# Side chains at the interface of a minibinder and sarcosine oxidase subunit gamma

The target was sarcosine oxidase subunit gamma from Pseudomonadota.

Target sequence: MSDITLETPEQLPKLVTHQRPLPSEPNIVGESPLHHADLDSIATQGPQVGGVHFCEHKLLGLLTLRCTPSSEQQSEITALLGVVLPMKPLTSVVNGDISVRWVGPDEWLIIVPGEQAFDIETRFFETLSGHFSLVNISGGSTVFDVSGDHVVDMLKKSIPVDLHIREFPVGKVVSTIFAKSGAIICRLGDNHFELVVRRSFADYLWLWIQDASREYGLVVKAT

Starting binder sequence: SEAERRIDELIRRIIELGSAGRFDEMNAVARELRRVAKRAGGYESFSIMFKYRGEPYRLRIRV

Structure prediction before any mutation:
Amino acid sequence: MSDITLETPEQLPKLVTHQRPLPSEPNIVGESPLHHADLDSIATQGPQVGGVHFCEHKLLGLLTLRCTPSSEQQSEITALLGVVLPMKPLTSVVNGDISVRWVGPDEWLIIVPGEQAFDIETRFFETLSGHFSLVNISGGSTVFDVSGDHVVDMLKKSIPVDLHIREFPVGKVVSTIFAKSGAIICRLGDNHFELVVRRSFADYLWLWIQDASREYGLVVKAT
Amino acid sequence: SEAERRIDELIRRIIELGSAGRFDEMNAVARELRRVAKRAGGYESFSIMFKYRGEPYRLRIRV
Repeated sequence: MSDITLETPEQLPKLVTHQRPLPSEPNIVGESPLHHADLDSIATQGPQVGGVHFCEHKLLGLLTLRCTPSSEQQSEITALLGVVLPMKPLTSVVNGDISVRWVGPDEWLIIVPGEQAFDIETRFFETLSGHFSLVNISGGSTVFDVSGDHVVDMLKKSIPVDLHIREFPVGKVVSTIFAKSGAIICRLGDNHFELVVRRSFADYLWLWIQDASREYGLVVKAT
Repeated sequence: SEAERRIDELIRRIIELGSAGRFDEMNAVARELRRVAKRAGGYESFSIMFKYRGEPYRLRIRV
């Protein structure tokens, strides 16, 4: 009904108790081949060997934290997430299914399993002292997982950042251009990257990856 | 992109206004954010949390 709703402190306990995760509502632009594509079918019926492996992690919670964390806040965030906020620019940390990526001064991208996002938002709300903000961007972004012996060769066709492991070690995070779209790229292993991309560009970027991977062989993996 | 920068700017203003308790002005900016996001495409919703006088608030925007 209402497109804009301000939930006050008094309303939040009731809403949190009965509220489902913020739904991703259909969008004509967001109904790309990835949105309606049967990726499981492509993964099952397509090549099982190739130099580039691709899947989409559609069900992640993507939260942007902004704060200038005090010592108390740093302790509270560590207790909440199970990891210490990465204070060094362009670095990231991981604990199980939760990762935290430094994306700018006083700004972190927190990636969690989608079913945990609402609970994590609520715990920040209830426990983090002092000044902060937390924005759920899952409704406008998605995650591409790319790997394989030729993944760097594929990414170099568009990404202007030096991807040599000496210059882009595991755990490094960069906001950059990928094809015609912005992306937050993180190296997870020698030949393994995640790209956080806008949902509005997901179809274009999927087609771009298919074309860019043609000479190496593209394997689609189930999520 | 230009739309992405504008959206980020509007989100920051929402947080500033909400944290100051200026909710009518915050709501006006939220309506602008919704219009910009709808024109840009690919946005479904925003959930923006902030504190005002030590109390938590959440602004939900359905695009």

All structures and changes in binding described here came from computation, not from measurement.

## The first strand and the loop before it

M49L changed a first-strand residue that packed against the target's Glu121, Phe125 and Leu134 and formed a backbone hydrogen bond with the last of these. The variant was predicted to lose affinity and could not be placed reliably on the target. Leucine is also hydrophobic, but shorter and branched, so this patch may need methionine's reach and flexibility.

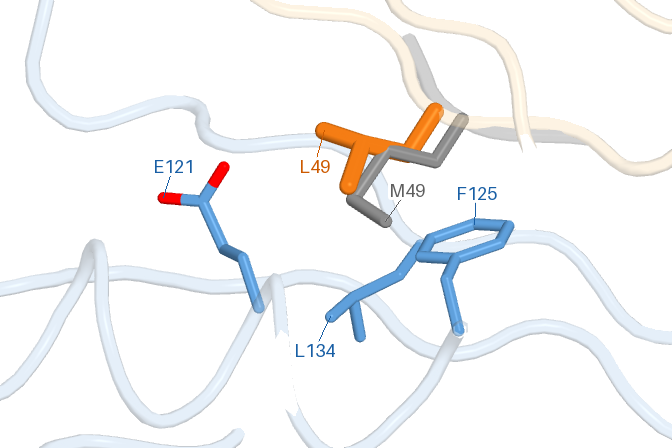
M49L beside the target's Glu121, Phe125 and Leu134, with the old side chain gray, the new one orange and target residues blue. Only one of the repeated predictions is pictured each time, with dashes for its possible hydrogen bonds; the text follows the consensus of the predictions, so the two can differ.

The next variant combined S19M, E44N and R58D. In the first helix, Ser19 grazed the target's His131. Loop residue Glu44 formed a backbone hydrogen bond with target Gly139 and a salt bridge with Arg199. On the second strand, Arg58 paired its backbone and charge with target Glu7 and leaned on Phe125. With these mutations, binding was likely to be far poorer, and the binder's position was uncertain. Removing the salt-bridging charges while putting an acid near Glu7 is a plausible cause, though no mutation could be blamed individually.

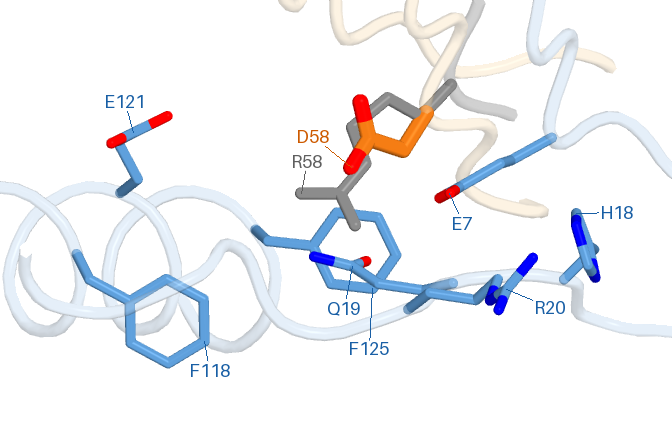
R58D with target residues including Glu7, Phe118, Glu121 and Phe125.

E44K, M49L and L59W altered the partner of target Arg199, the methionine against target Phe125, and a second-strand leucine resting on target Leu6. The computed outcome, relative to the parent sequence, was a large loss, with no dependable model of the complex. M49L alone had cost less, suggesting further damage from a lysine repelling Arg199, a tryptophan crowding Leu6, or both.

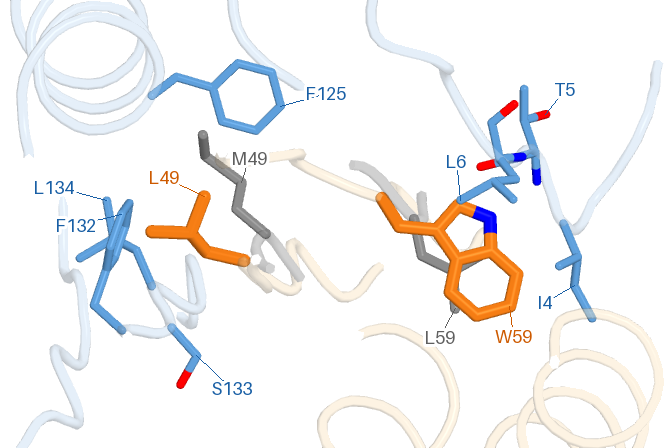
M49L and L59W laid onto the parent's pose, with target residues including Leu6, Phe125 and Leu134.

S45L enlarged a first-strand serine that only brushed the target's Leu22, Asn136 and Gly139. For predicted binding, it was harmful. No clear bound arrangement emerged, and such faint original contacts did not explain the loss.

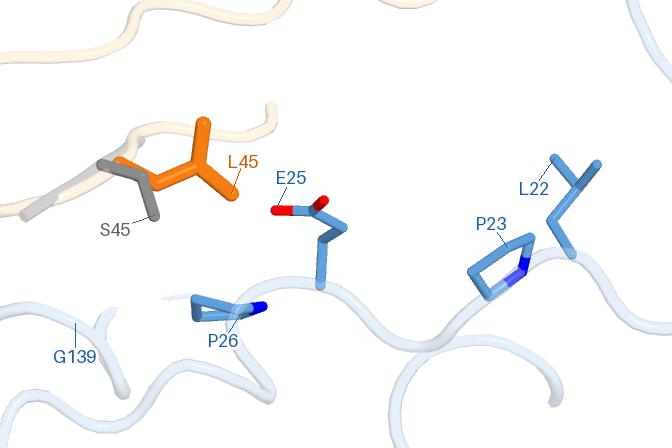
S45L with target residues including Leu22, Pro23 and Gly139.

## The helices and their neighbours in the sheet

D8W and P56I came together. Asp8, in the first helix, formed a salt bridge with target Arg66, while Pro56, on the second strand, nestled against target Pro9, Leu12 and Phe125. Owing to this pair, the complex was expected to weaken, and its geometry was unresolved. Losing either the charge pair or proline's compact, rigid ring could have been responsible.

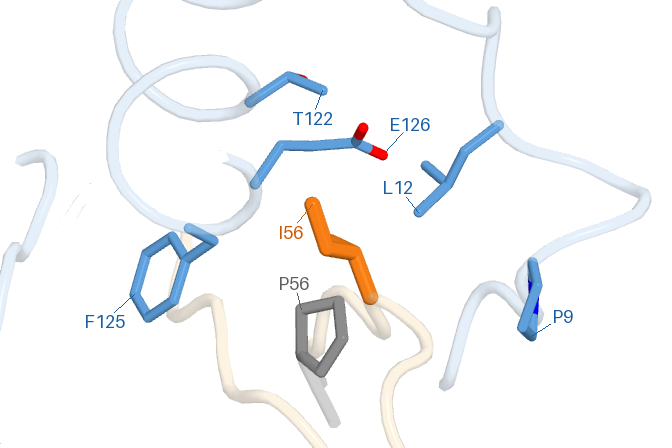
P56I with target residues including Pro9, Leu12 and Phe125.

S47N and R58E touched both strands. Ser47 hydrogen-bonded to target Glu121 and paired its backbone with Asn136, while Arg58 held target Glu7. The binder bearing both mutations was predicted to engage the target far less tightly than the parent sequence did, with no trustworthy placement. Once again an acid at position 58 accompanied a large loss, consistent with repulsion from Glu7, although the larger asparagine may also have fitted poorly.

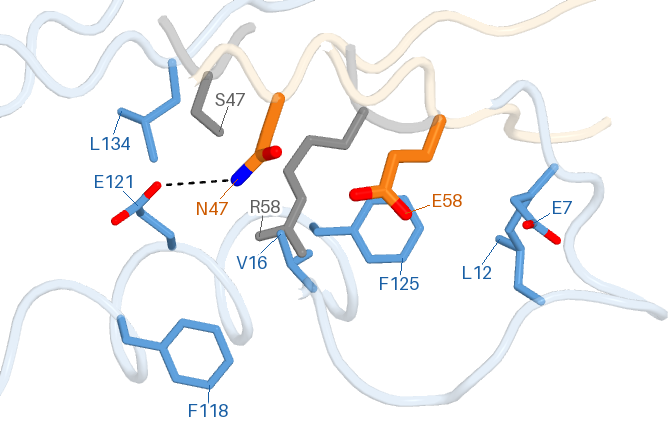
R58E and S47N with target residues including Glu7, Glu121 and Phe125.

N27H and Y43E replaced a second-helix asparagine that skimmed target Ile4 and a loop tyrosine that lay against target Gly140. The variant lost predicted affinity, and its contacts could not be assigned. Glycine leaves backbone exposed for a flat ring to cover, which glutamate would do poorly, but the histidine's part remained unknown.

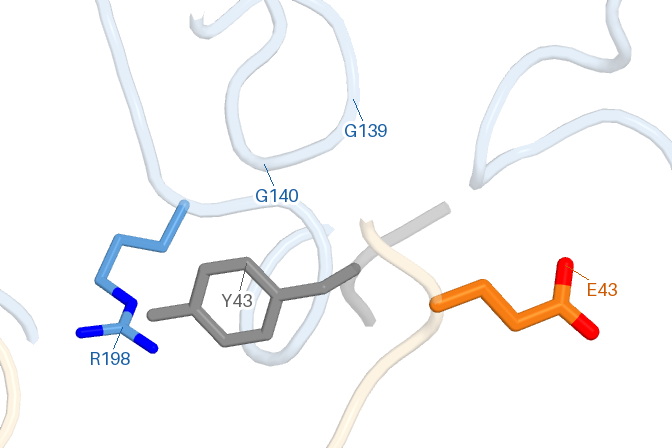
Y43E with the target's Gly139, Gly140 and Arg198.

K51Y and R58L each removed a positive charge. First-strand Lys51 hydrogen-bonded to the backbone of target Leu128 and packed on Phe132, and Arg58 was the partner of target Glu7. With both made, binding was likely to be poorer, and the model did not settle on a convincing complex. Leucine cannot form a salt bridge, and tyrosine may have been too bulky.

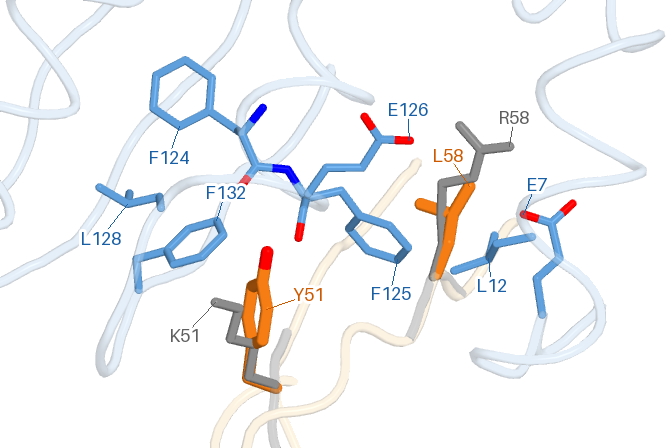
R58L and K51Y laid onto the parent's pose, with target residues including Glu7, Leu128 and Phe132.

## The loop and the target's arginines

Y43F and E44D trimmed the loop residues that met the target's Gly140, Gly139 and Arg199. The computed outcome against the parent sequence was a gain. Phe43 stayed on Gly140 and also packed against target Arg198, while Asp44 preserved the backbone bond to Gly139 and the salt bridge to Arg199. Elsewhere, the binder's Arg58 shifted from target Phe125 to Leu12. Keeping ring and charge in smaller side chains may have let the loop sit more snugly, though their contributions were not separated. Both mutations entered the parent sequence.

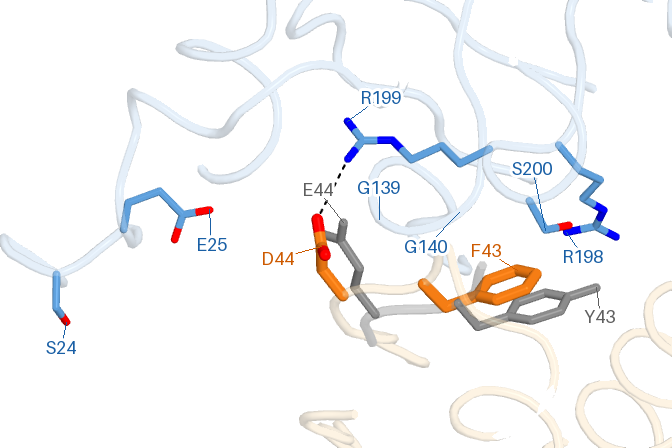
E44D and Y43F with target residues including Gly139, Gly140, Arg198 and Arg199.

D8N neutralized the first-helix aspartate, which in this parent formed a salt bridge with target Arg198. For predicted binding, it was very harmful, leaving no reliable bound structure. Asparagine is almost the same size as aspartate, so the missing negative charge was the likeliest cause.

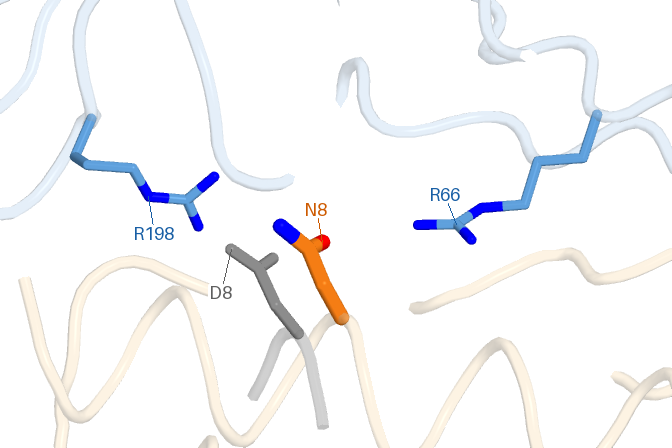
D8N with the target's Arg66 and Arg198.

## The second strand and the target's N-terminal strand

R58Y replaced the arginine that now packed on target Glu7 and Leu12, still pairing with Glu7 through both backbone and charge. Owing to this mutation alone, the modelled complex weakened greatly and its arrangement became doubtful. Every replacement here had removed the positive charge, supporting the inference that the salt bridge mattered.

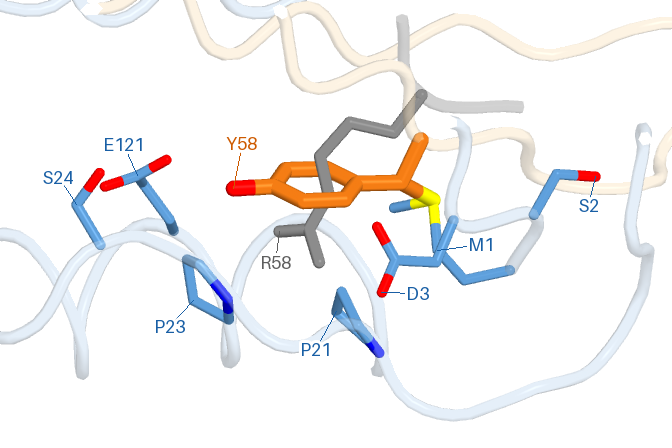
R58Y with target residues including Asp3, Pro23 and Glu121.

N27Y and L59Q changed the helix residue at the fringe of target Ile4 and the strand residue on target Leu6. The binder bearing them was predicted to engage the target far less tightly than the parent sequence did. Tyr27 packed on Ile4 and Leu6 and hydrogen-bonded to the Leu6 backbone, whereas Gln59 made only glancing contact with target Ile4, Thr5 and Leu6. Losing leucine's hydrophobic packing may have outweighed the tyrosine's additions: new contacts need not mean a better design.

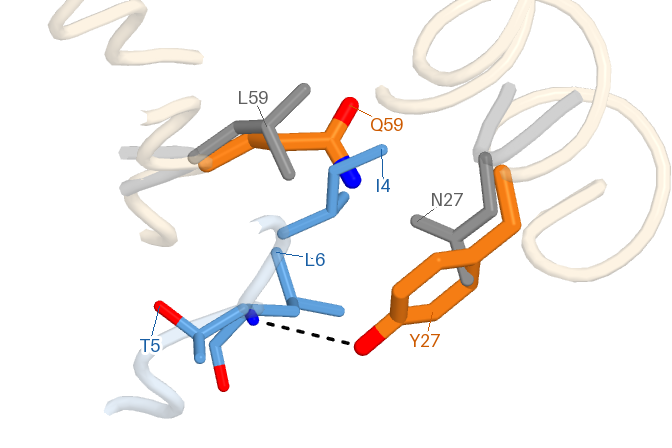
L59Q and N27Y with the target's Ile4, Thr5 and Leu6.

## The ends of the first strand

K51R kept the charge of the lysine that bonded to the backbone of target Leu128 and packed on Phe132. The variant was predicted to gain affinity. Yet Arg51 scarcely reached the target's Leu128, Ser129 and Gly130, so its own contacts did not explain the result. The binder shifted, bringing its Ile15 onto target His131 and its Phe43 onto target Val135 and Ile137, while its Glu4 and Asp8 let go of target Arg198. The benefit may have come from this repositioning. K51R joined the parent sequence.

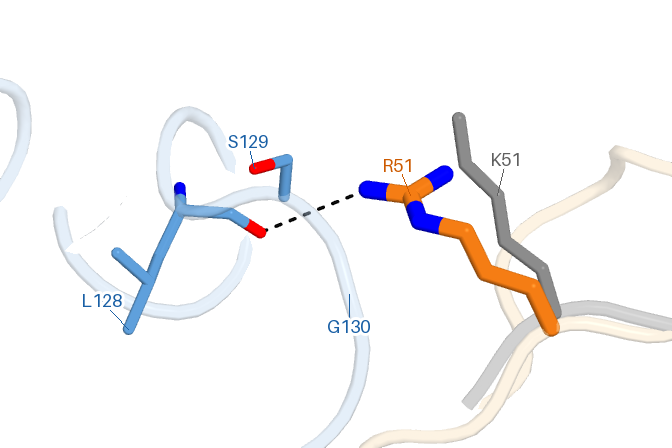
K51R, with the old binder laid onto the new pose, beside the target's Leu128, Ser129 and Gly130.

R34K, S45P and R51F were made together. Second-helix Arg34 formed a salt bridge with target Asp3, Ser45 now paired its backbone with target Asn136, and Arg51 hovered near target Leu128. With these mutations, binding was likely to be far poorer, and no credible placement was found. Proline lacks a backbone amide hydrogen and could have disrupted strand pairing, though the other mutations may have contributed.

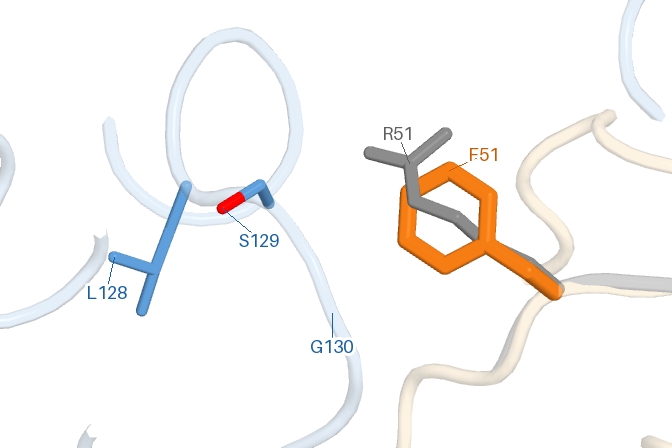
R51F laid onto the parent's pose, with the target's Leu128, Ser129 and Gly130.

A30M, D44Y and R51T altered a second-helix alanine on target Ile4, the loop aspartate now hydrogen-bonded to target Asn136, Ser138 and Gly139, and the loosely engaged arginine. The computed outcome against the parent sequence was a large gain. Met30 remained on Ile4, and Tyr44 packed against target Ile137 and Gly139. Thr51 packed on and hydrogen-bonded to target His131 and Phe132, including a backbone pairing with the latter. The binder shifted again: its Glu4 engaged target Arg198 and Ser200, while its Ile15, Phe23 and Arg31 left target His131, Leu6 and Ile4, respectively. Threonine suits strands and may have extended the pairing, but no mutation was tested alone. All three were carried forward.

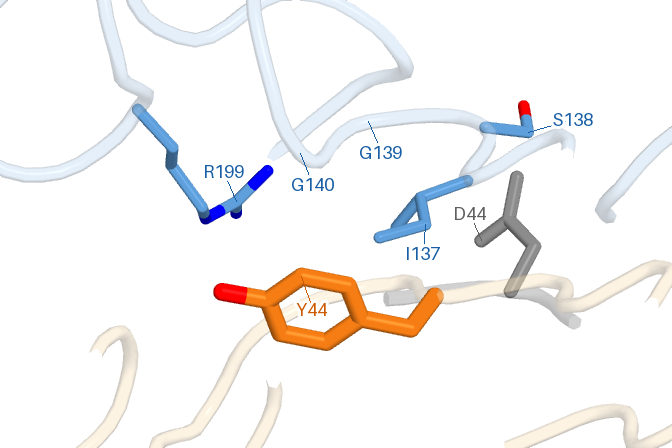
D44Y, with the old binder laid onto the new pose, beside target residues including Ile137, Ser138 and Gly139.

## What this target wants from a binder

The best design carried A30M, Y43F, E44Y and K51T, and was predicted to bind far better than the starting sequence.

Final binder sequence: SEAERRIDELIRRIIELGSAGRFDEMNAVMRELRRVAKRAGGFYSFSIMFTYRGEPYRLRIRV

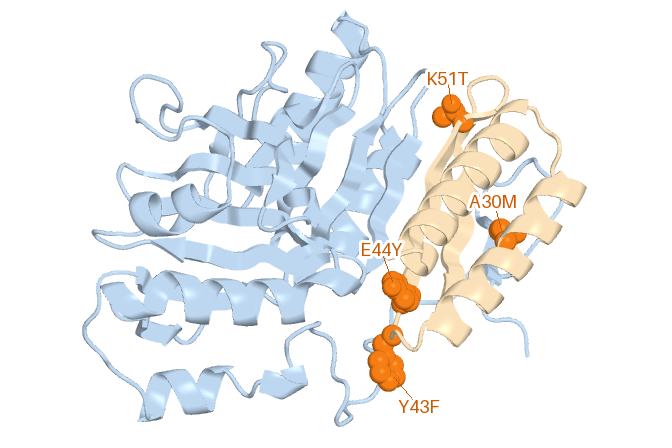
The final complex, with the target pale blue, the binder pale orange and side chains that differ from the start shown as orange spheres.

The predictions favored backbone pairing along two target segments: binder positions 45 to 51 with Phe132 through Ser138, and positions 58 to 62 with Asp3 through Glu7. Around this framework, they favored a flexible methionine at binder position 49 against target Phe125 and Leu134, and an acid at position 8 near target Arg198. Position 58 appeared to need arginine opposite target Glu7, and position 45 did better with serine than leucine.

With less certainty, because the mutations came in groups, they favored leucine at binder position 59 on target Leu6, methionine at 30 on target Ile4, aromatic rings at 43 and 44, and threonine at 51 beside target His131 and Phe132. An acid at 44 proved dispensable in the models.

The clearest things to avoid were neutralizing the binder's Asp8, replacing its Arg58, and putting leucine at 45 or 49. Proline at 45, aromatic rings at 51, and glutamine or tryptophan at 59 appeared only alongside other mutations, always in variants predicted to bind less well.